The target is N-acetylmannosamine-6-phosphate 2-epimerase from Erysipelotrichaceae.

Target sequence: MKTQDPKKKALLESLRGGLIVSCQTQKDEPIYTPDMVVKMAECAKWAGAVGLRINSPEQIRQVKEANLGLPIIGLYKVWHDDTCVFITPTMKEVDAIVEAGADIIALDCTNETTHEGTQAWDLIKEVRKKYPDHLIFADCATIEEAKRASDNGAEIVRRRFMDIPPLPKTSKGQIIAWWPRCVVSSVMRHV

Starting binder: EKVYTLLVESVNEPGMKGPAPLIIKLYEEDGKFVVRVINLDKEGRVSISAFDTAEERFDDLGQVIKDHNDEARAAYAAWLRSQQ

The predicted pose of the binder on its target:
Amino acid sequence: MKTQDPKKKALLESLRGGLIVSCQTQKDEPIYTPDMVVKMAECAKWAGAVGLRINSPEQIRQVKEANLGLPIIGLYKVWHDDTCVFITPTMKEVDAIVEAGADIIALDCTNETTHEGTQAWDLIKEVRKKYPDHLIFADCATIEEAKRASDNGAEIVRRRFMDIPPLPKTSKGQIIAWWPRCVVSSVMRHV
Amino acid sequence: EKVYTLLVESVNEPGMKGPAPLIIKLYEEDGKFVVRVINLDKEGRVSISAFDTAEERFDDLGQVIKDHNDEARAAYAAWLRSQQ
Repeated sequence: MKTQDPKKKALLESLRGGLIVSCQTQKDEPIYTPDMVVKMAECAKWAGAVGLRINSPEQIRQVKEANLGLPIIGLYKVWHDDTCVFITPTMKEVDAIVEAGADIIALDCTNETTHEGTQAWDLIKEVRKKYPDHLIFADCATIEEAKRASDNGAEIVRRRFMDIPPLPKTSKGQIIAWWPRCVVSSVMRHV
Repeated sequence: EKVYTLLVESVNEPGMKGPAPLIIKLYEEDGKFVVRVINLDKEGRVSISAFDTAEERFDDLGQVIKDHNDEARAAYAAWLRSQQ
């Protein structure tokens, strides 16, 4: 298939200059109100967002069923003790989010190694082969990683933010920790 | 305490400077929501806007995102003009 598939090109063009809204719960906690991710997605649509970034097959399915008319950038956070790669680390996670209705596949594209001993470009190659009609949204830590992801066929790249720790409750003596800022928020690959 | 996070990011062209990402925390308690918008300045201060909304209404959340969308759209339009 040509890299210039008209449907993929139109989807990518629909995102340019717009907002992508990620709707999440806290790390490692389930959604307490099952329809909350849909409510957040509805707010994002009303506000003029052009895409929704949704974690997990269950939440992707909920947003898909809401029929909001926005592309879904799907990811699947799966944590393993022996690696820092947790964003859609393998084809198992890719298959699950595609089956749930993701239009765009978001995955870790750092130089780190997964729990299976693989790297992101191995995964991108498999994704391209199995899902040639899906866009790839690459989460990278450095500009060099973003460039590599783009060279390997990711249509959208972003520099991943450091996690924001829980906001301190107003109290005496609490220390607010600084995080290194990302210097680049998002980089779209030109087609 | 139930906490929900929205990360709002503009889709930028290479070399384009869009608005900084917006991080919004929703705190749910007793059917009410408190919306906090996290902005960091050079001193590490957090600016917070708090709203009381019914669970079925998210007008203030929507407006925070909409204002950011307006900023993103303006940045993109400016970038397009700079490419002439």

All structures and binding outcomes here are computed predictions, and none has been measured.

## Round 1: Position 70

What does arginine do in place of the binder's Asp70, a helix residue with no lasting target contact?

Result: It is expected to enhance affinity, and this becomes the working design. Arg70 makes no lasting contact either. Elsewhere, binder Val46 gains the target's Trp179 while other contacts disappear, leaving the improvement unexplained.

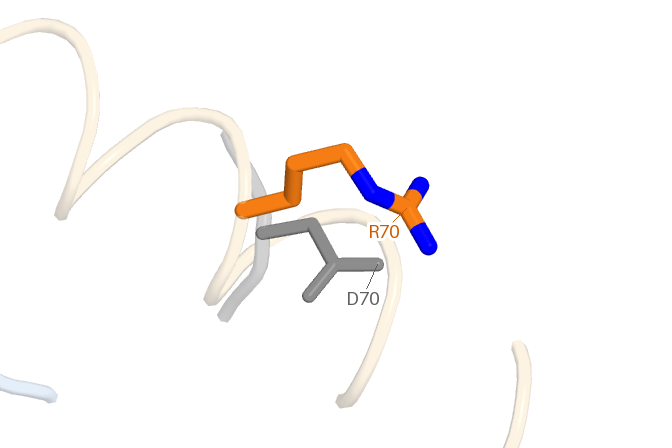
Arginine in place of Asp70, with the old side chain gray and the new orange; target residues, blue in close-ups, are too distant to appear. In every panel, a dashed line is a polar contact in that particular model; the text goes by what most predictions agree on, which may be fewer bonds.

## Round 2: Positions 4, 10, 14, 66

The binder's first-strand Tyr4 packs against the target's Thr25, Met36 and Met40, and its helical Lys66 against Trp46 and Ala47. What follows from serine in place of Tyr4 and methionine in place of Lys66, with isoleucine and phenylalanine replacing the lightly touching Ser10 and Pro14?

Result: Expected affinity falls sharply. The binder shifts, and Ser4 only grazes the target's Ile31. Met66 keeps lysine's partners, so losing the tyrosine ring is a plausible cause.

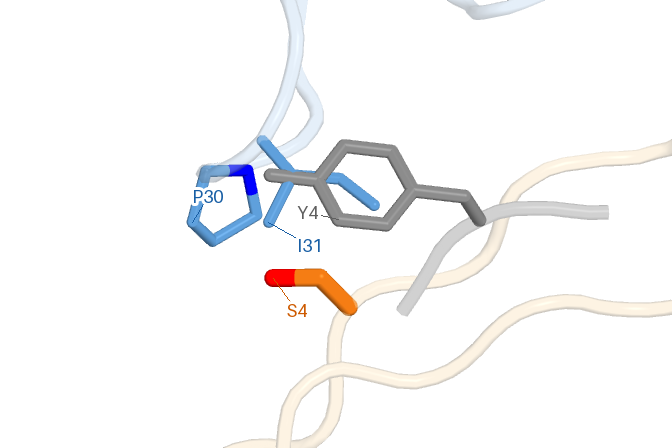
Serine in place of Tyr4, old binder overlaid on the new pose, near target Pro30 and Ile31.

## Round 3: Positions 4, 62, 66, 72

In the binder's helix, Gly62 brushes the target's Cys43, Trp46 and Ala47, and Ala72 rests on Leu19. How does the binder fare with methionine in place of Tyr4, phenylalanine of Gly62, glycine of Lys66 and glutamine of Ala72?

Result: The set is expected to reduce affinity greatly. Met4, Phe62 and Gln72 all find contacts, but Gly66 loses the target's Trp46 and the binder moves. Added bulk at 62 may displace the helix.

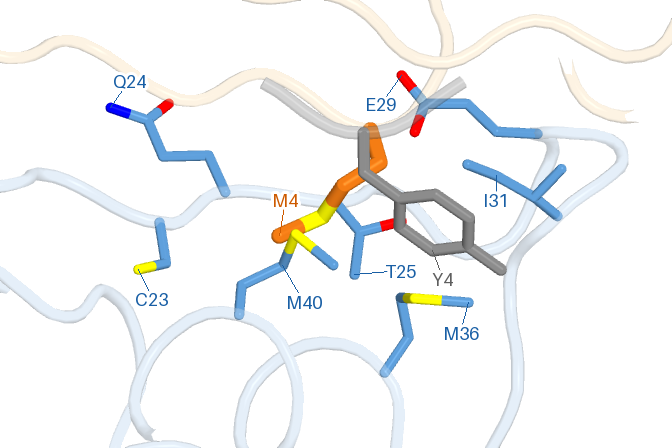
Methionine in place of Tyr4, beside target Thr25, Met36 and Met40.

## Round 4: Positions 4, 8, 9, 66

Binder Val8 packs against the target's Leu19 and Val21, while Glu9 pairs with Ile20's backbone and forms a salt bridge with Arg158. What happens with glutamate in place of Tyr4, methionine of Val8, glutamine of Glu9 and leucine of Lys66?

Result: These substitutions are expected to reduce affinity. The strand repositions: Glu4 reaches the target's Arg16, Gln9 loses steady contact, and binder Thr5 unpairs from target Gln24. The new arrangement probably compensates poorly for the original pairing.

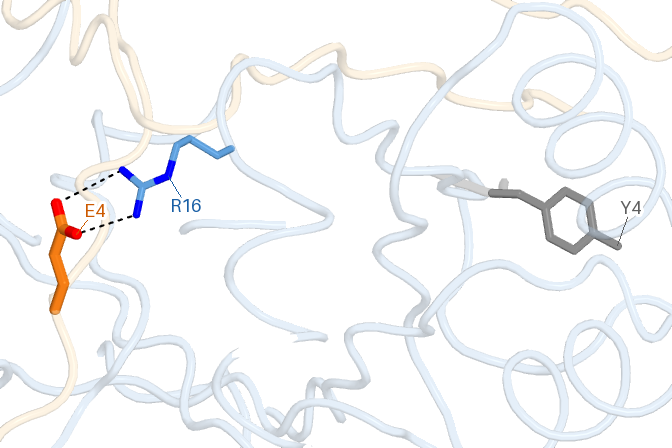
Glutamate in place of Tyr4, old binder overlaid on the new pose, with target Arg16.

## Round 5: Positions 1, 11, 47, 76

Binder Val11 packs against the target's Leu15, Ile20 and Met188, and Tyr76 against Arg16 and Gly17. What about serine in place of Val11 and asparagine of Tyr76, plus aspartate and lysine replacing Glu1 and Ser47, which touch little or nothing?

Result: A large drop in affinity is expected, and no reliable complex emerges. Small, polar serine may be a poor match for valine's hydrophobic surroundings.

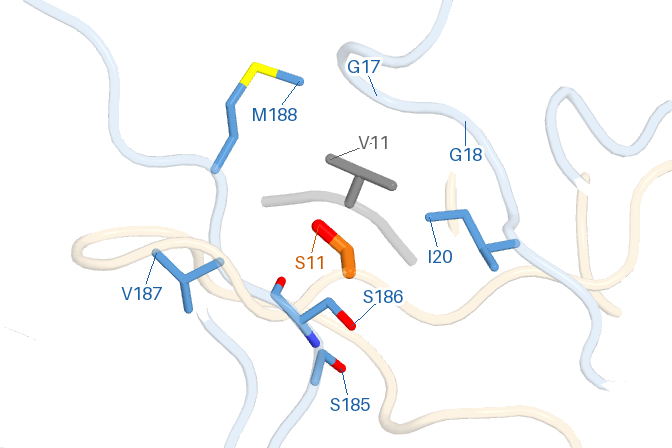
Serine in place of Val11, overlaid on the earlier pose, near target Gly17, Ile20 and Met188.

## Round 6: Position 38

The binder's third-strand Ile38 touches the target's Ile164. What does leucine do in its place?

Result: Expected affinity is essentially unchanged, so Ile38 stays. Leu38 meets the target's Leu167 instead, apparently an even hydrophobic trade.

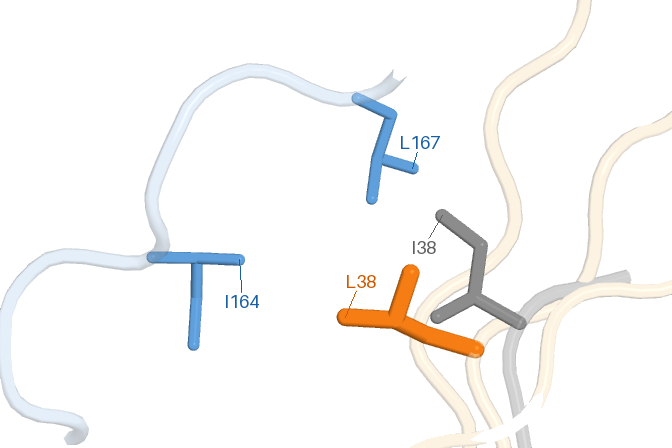
Leucine in place of Ile38, with target Ile164 and Leu167.

## Round 7: Positions 27, 54, 62, 76

Binder Tyr27 and Ala54 lack steady target contacts, Gly62 grazes target Cys43, Trp46 and Ala47, and Tyr76 covers Arg16 and Gly17. What comes of glutamate in place of both Tyr27 and Ala54, alanine of Gly62 and leucine of Tyr76?

Result: The combination is expected to enhance affinity, and all four substitutions enter the working design. Ala62 packs against the target's Cys43 and Trp46, Leu76 keeps Gly17, and the glutamates touch little or nothing. Alanine may fill a small gap and stabilize the helix, but no substitution can be credited alone.

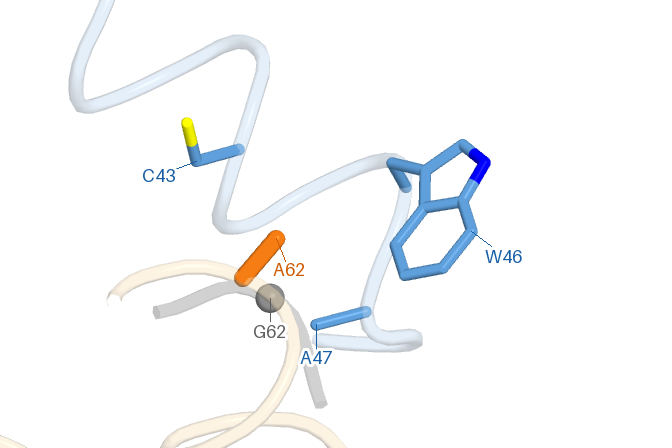
Alanine in place of Gly62, facing target Cys43, Trp46 and Ala47.

## Round 8: Positions 36, 44, 57, 62

Binder Arg36 and Gly44 have no steady target partners, and Arg57 skims the target's Met36. What if glutamate stands in place of both Arg36 and Gly44, methionine of Arg57, and glycine of the newly packed Ala62?

Result: Little change in affinity is expected, and the working design stands. Gly62 loosens its contacts, while binder Glu54 gains a salt bridge with target Lys39. Either alanine matters little or the effects cancel.

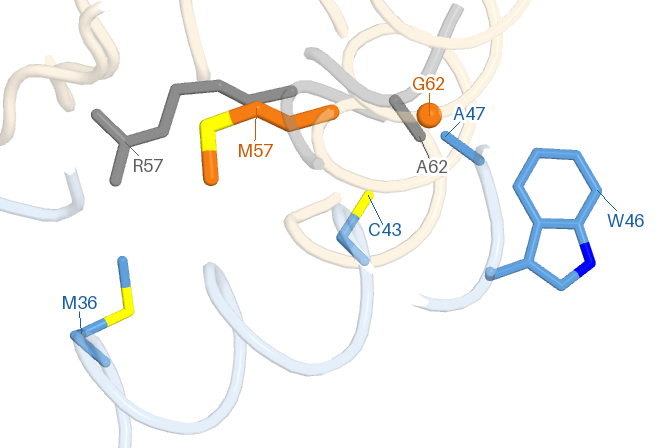
Glycine in place of Ala62 and methionine in place of Arg57, near target Met36, Cys43 and Trp46.

## Round 9: Positions 4, 6, 54, 62

Binder Tyr4 now also hydrogen-bonds to the target's Thr33, Leu6 packs against Val21 and Met40, and Glu54 grazes Met36. What is the effect of tryptophan in place of Tyr4, threonine of Leu6, glycine of Glu54 and glutamine of Ala62?

Result: This is expected to reduce affinity severely, with no dependable binding arrangement. Tryptophan and glutamine may crowd their sites, while threonine offers less hydrophobic surface than leucine.

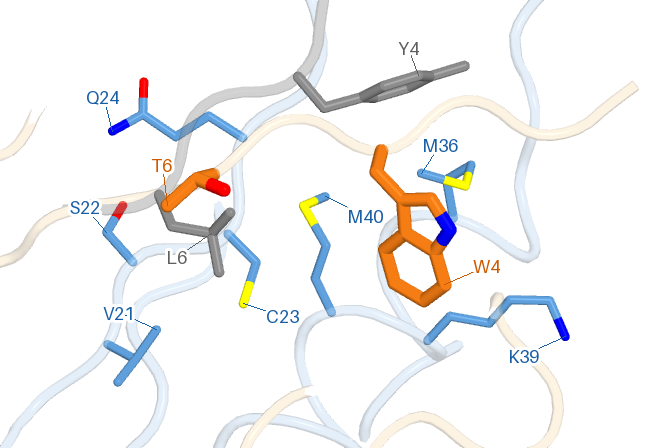
Tryptophan in place of Tyr4 and threonine in place of Leu6, overlaid on the earlier pose, near target Val21, Met36 and Met40.

## Round 10: Position 73

The binder's helical Arg73 lightly touches the target around Gly17 and Gly48. How does tyrosine fare in its place?

Result: Expected affinity plunges, and the binder cannot be placed confidently. Arginine's faint contacts do not explain this, though a rigid ring may fit poorly where a flexible chain can bend away.

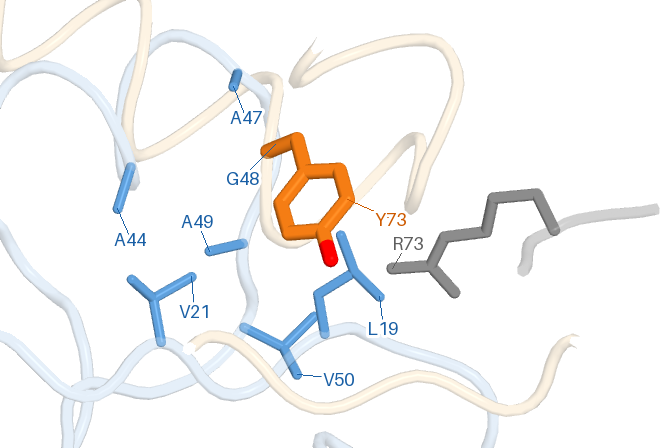
Tyrosine in place of Arg73, overlaid on the earlier pose, near target Leu19, Gly48 and Val50.

## Round 11: Position 65

The binder's helical Ile65 rests against the target's Ala47. What does leucine do in its place?

Result: It is expected to reduce affinity substantially. Leu65 meets the target's Cys43 and Ala44 instead, and the binder shifts. The two side chains are equal in size but branch differently, suggesting that shape matters here.

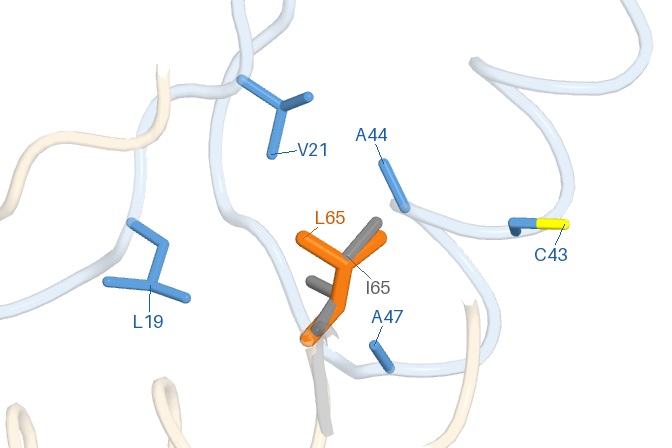
Leucine in place of Ile65, near target Cys43, Ala44 and Ala47.

## Round 12: Positions 12, 13, 48, 62

In a binder loop, Asn12 makes backbone hydrogen bonds with the target's Ser186 and Met188, and Glu13 forms a salt bridge with Arg16. What follows from histidine in place of Asn12, valine of Glu13, proline of the noncontacting Ile48 and glycine of Ala62?

Result: Much weaker affinity is expected, with no convincing complex. Valine cannot form the salt bridge, and proline may disrupt the binder's fourth strand. Gly62, tolerated earlier, is a less likely cause.

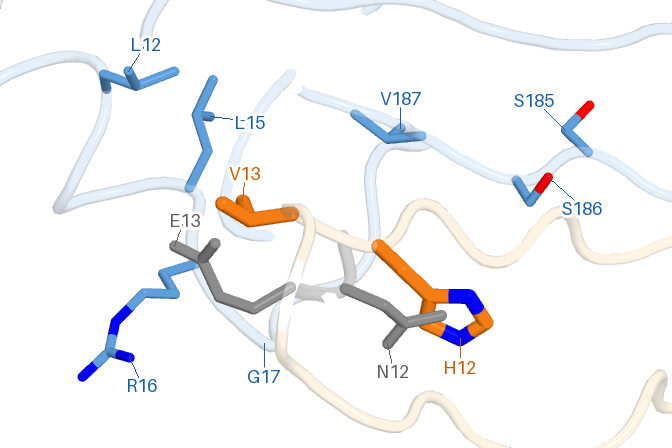
Histidine in place of Asn12 and valine in place of Glu13, near target Arg16 and Ser186.

## Round 13: Position 7

Binder Leu7 pairs with the backbone of target Ser22 and packs against Phe161. What does glutamine do in its place?

Result: Expected affinity holds about level, and Leu7 remains. Gln7 keeps both contacts and adds a hydrogen bond to the target's Arg158. Backbone pairing probably matters more here than side-chain polarity.

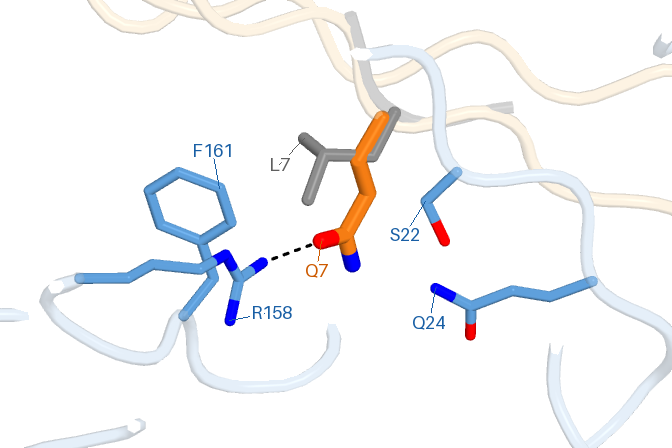
Glutamine in place of Leu7, with target Ser22, Arg158 and Phe161.

## Round 14: Position 58

The binder's helical Phe58 lies against the target's Met36, Lys39 and Cys43. What happens with leucine in its place?

Result: No appreciable change in affinity is expected, so Phe58 is retained. Leu58 loses only Met36 among those partners, suggesting that a smaller hydrophobic side chain suffices.

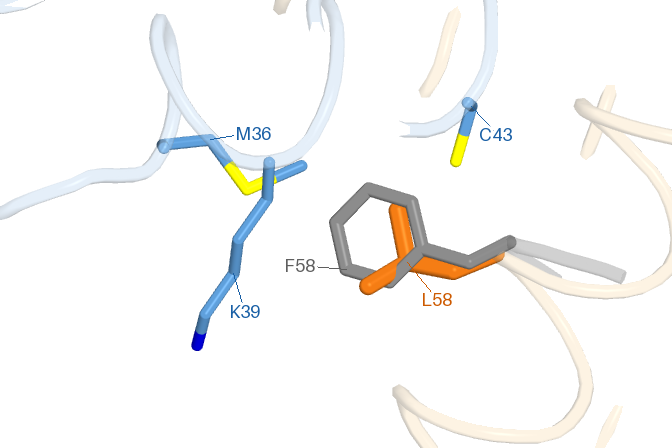
Leucine in place of Phe58, beside target Met36, Lys39 and Cys43.

## Round 15: Positions 40, 43, 44, 61

The binder's loop residue Leu40 packs against the target's Phe161 and Trp179, and its helical Leu61 against Cys43. What about valine in place of Leu40 and tyrosine of Leu61, with valine and arginine replacing the noncontacting Glu43 and Gly44?

Result: Together they are expected to reduce affinity. Val40 loses the target's Trp179, Tyr61 adds Met40, and the binder shifts, with Leu6 leaving target Val21. The bulkier tyrosine may disturb the neighboring strand.

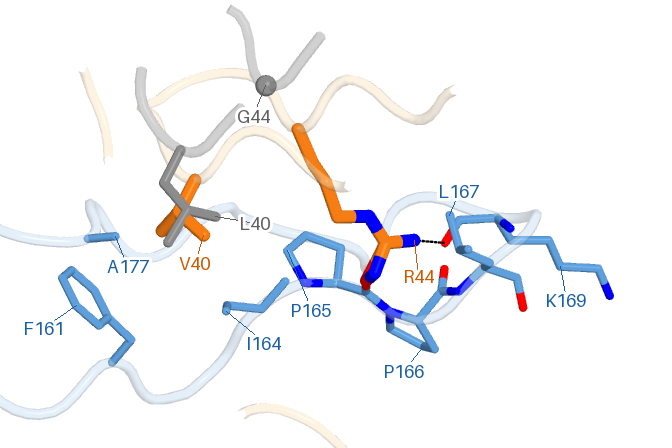
Valine in place of Leu40 and arginine in place of Gly44, near target Phe161, Ile164 and Leu167.

## What the predictions favor

The best design comes from round 7 and carries Glu27, Glu54, Ala62, Arg70 and Leu76. Its modelled interface is confident, and its expected affinity is far above the starting binder's.

Final binder: EKVYTLLVESVNEPGMKGPAPLIIKLEEEDGKFVVRVINLDKEGRVSISAFDTEEERFDDLAQVIKDHNREARAALAAWLRSQQ

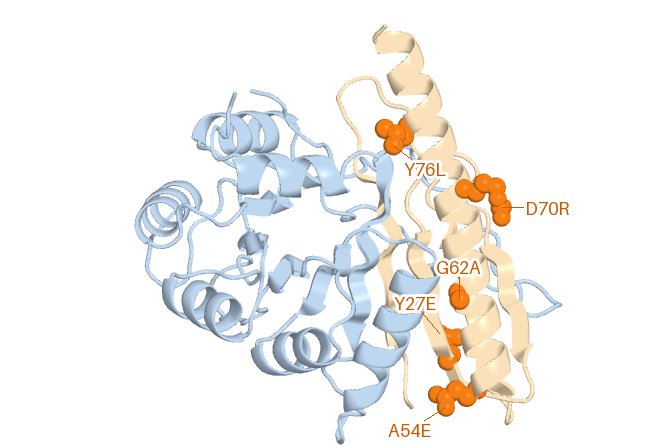
The final complex, target pale blue and binder pale orange, with changed side chains as orange spheres.

The predictions favor a binder strand whose residues 5, 7, 9 and 11 pair with the target's backbone from Gln24 to Gly17. Hydrophobic Leu6, Val8 and Val11 pack alongside, and acidic Glu9 and Glu13 meet the target's Arg158 and Arg16. Tyrosine appears preferred at binder position 4, against target Met36 and Met40, although it is never replaced alone. Position 7 accepts leucine or glutamine.

The binder's helix covers the target's Cys43, Trp46 and Ala47. There the models favor phenylalanine or leucine at 58, alanine or glycine at 62, and isoleucine at 65. They most clearly disfavor leucine at 65 and tyrosine in place of Arg73. Grouped substitutions also caution against bulk at 61 and 62, and against removing the strand's hydrophobic packing or the acidic side chains at 9 and 13.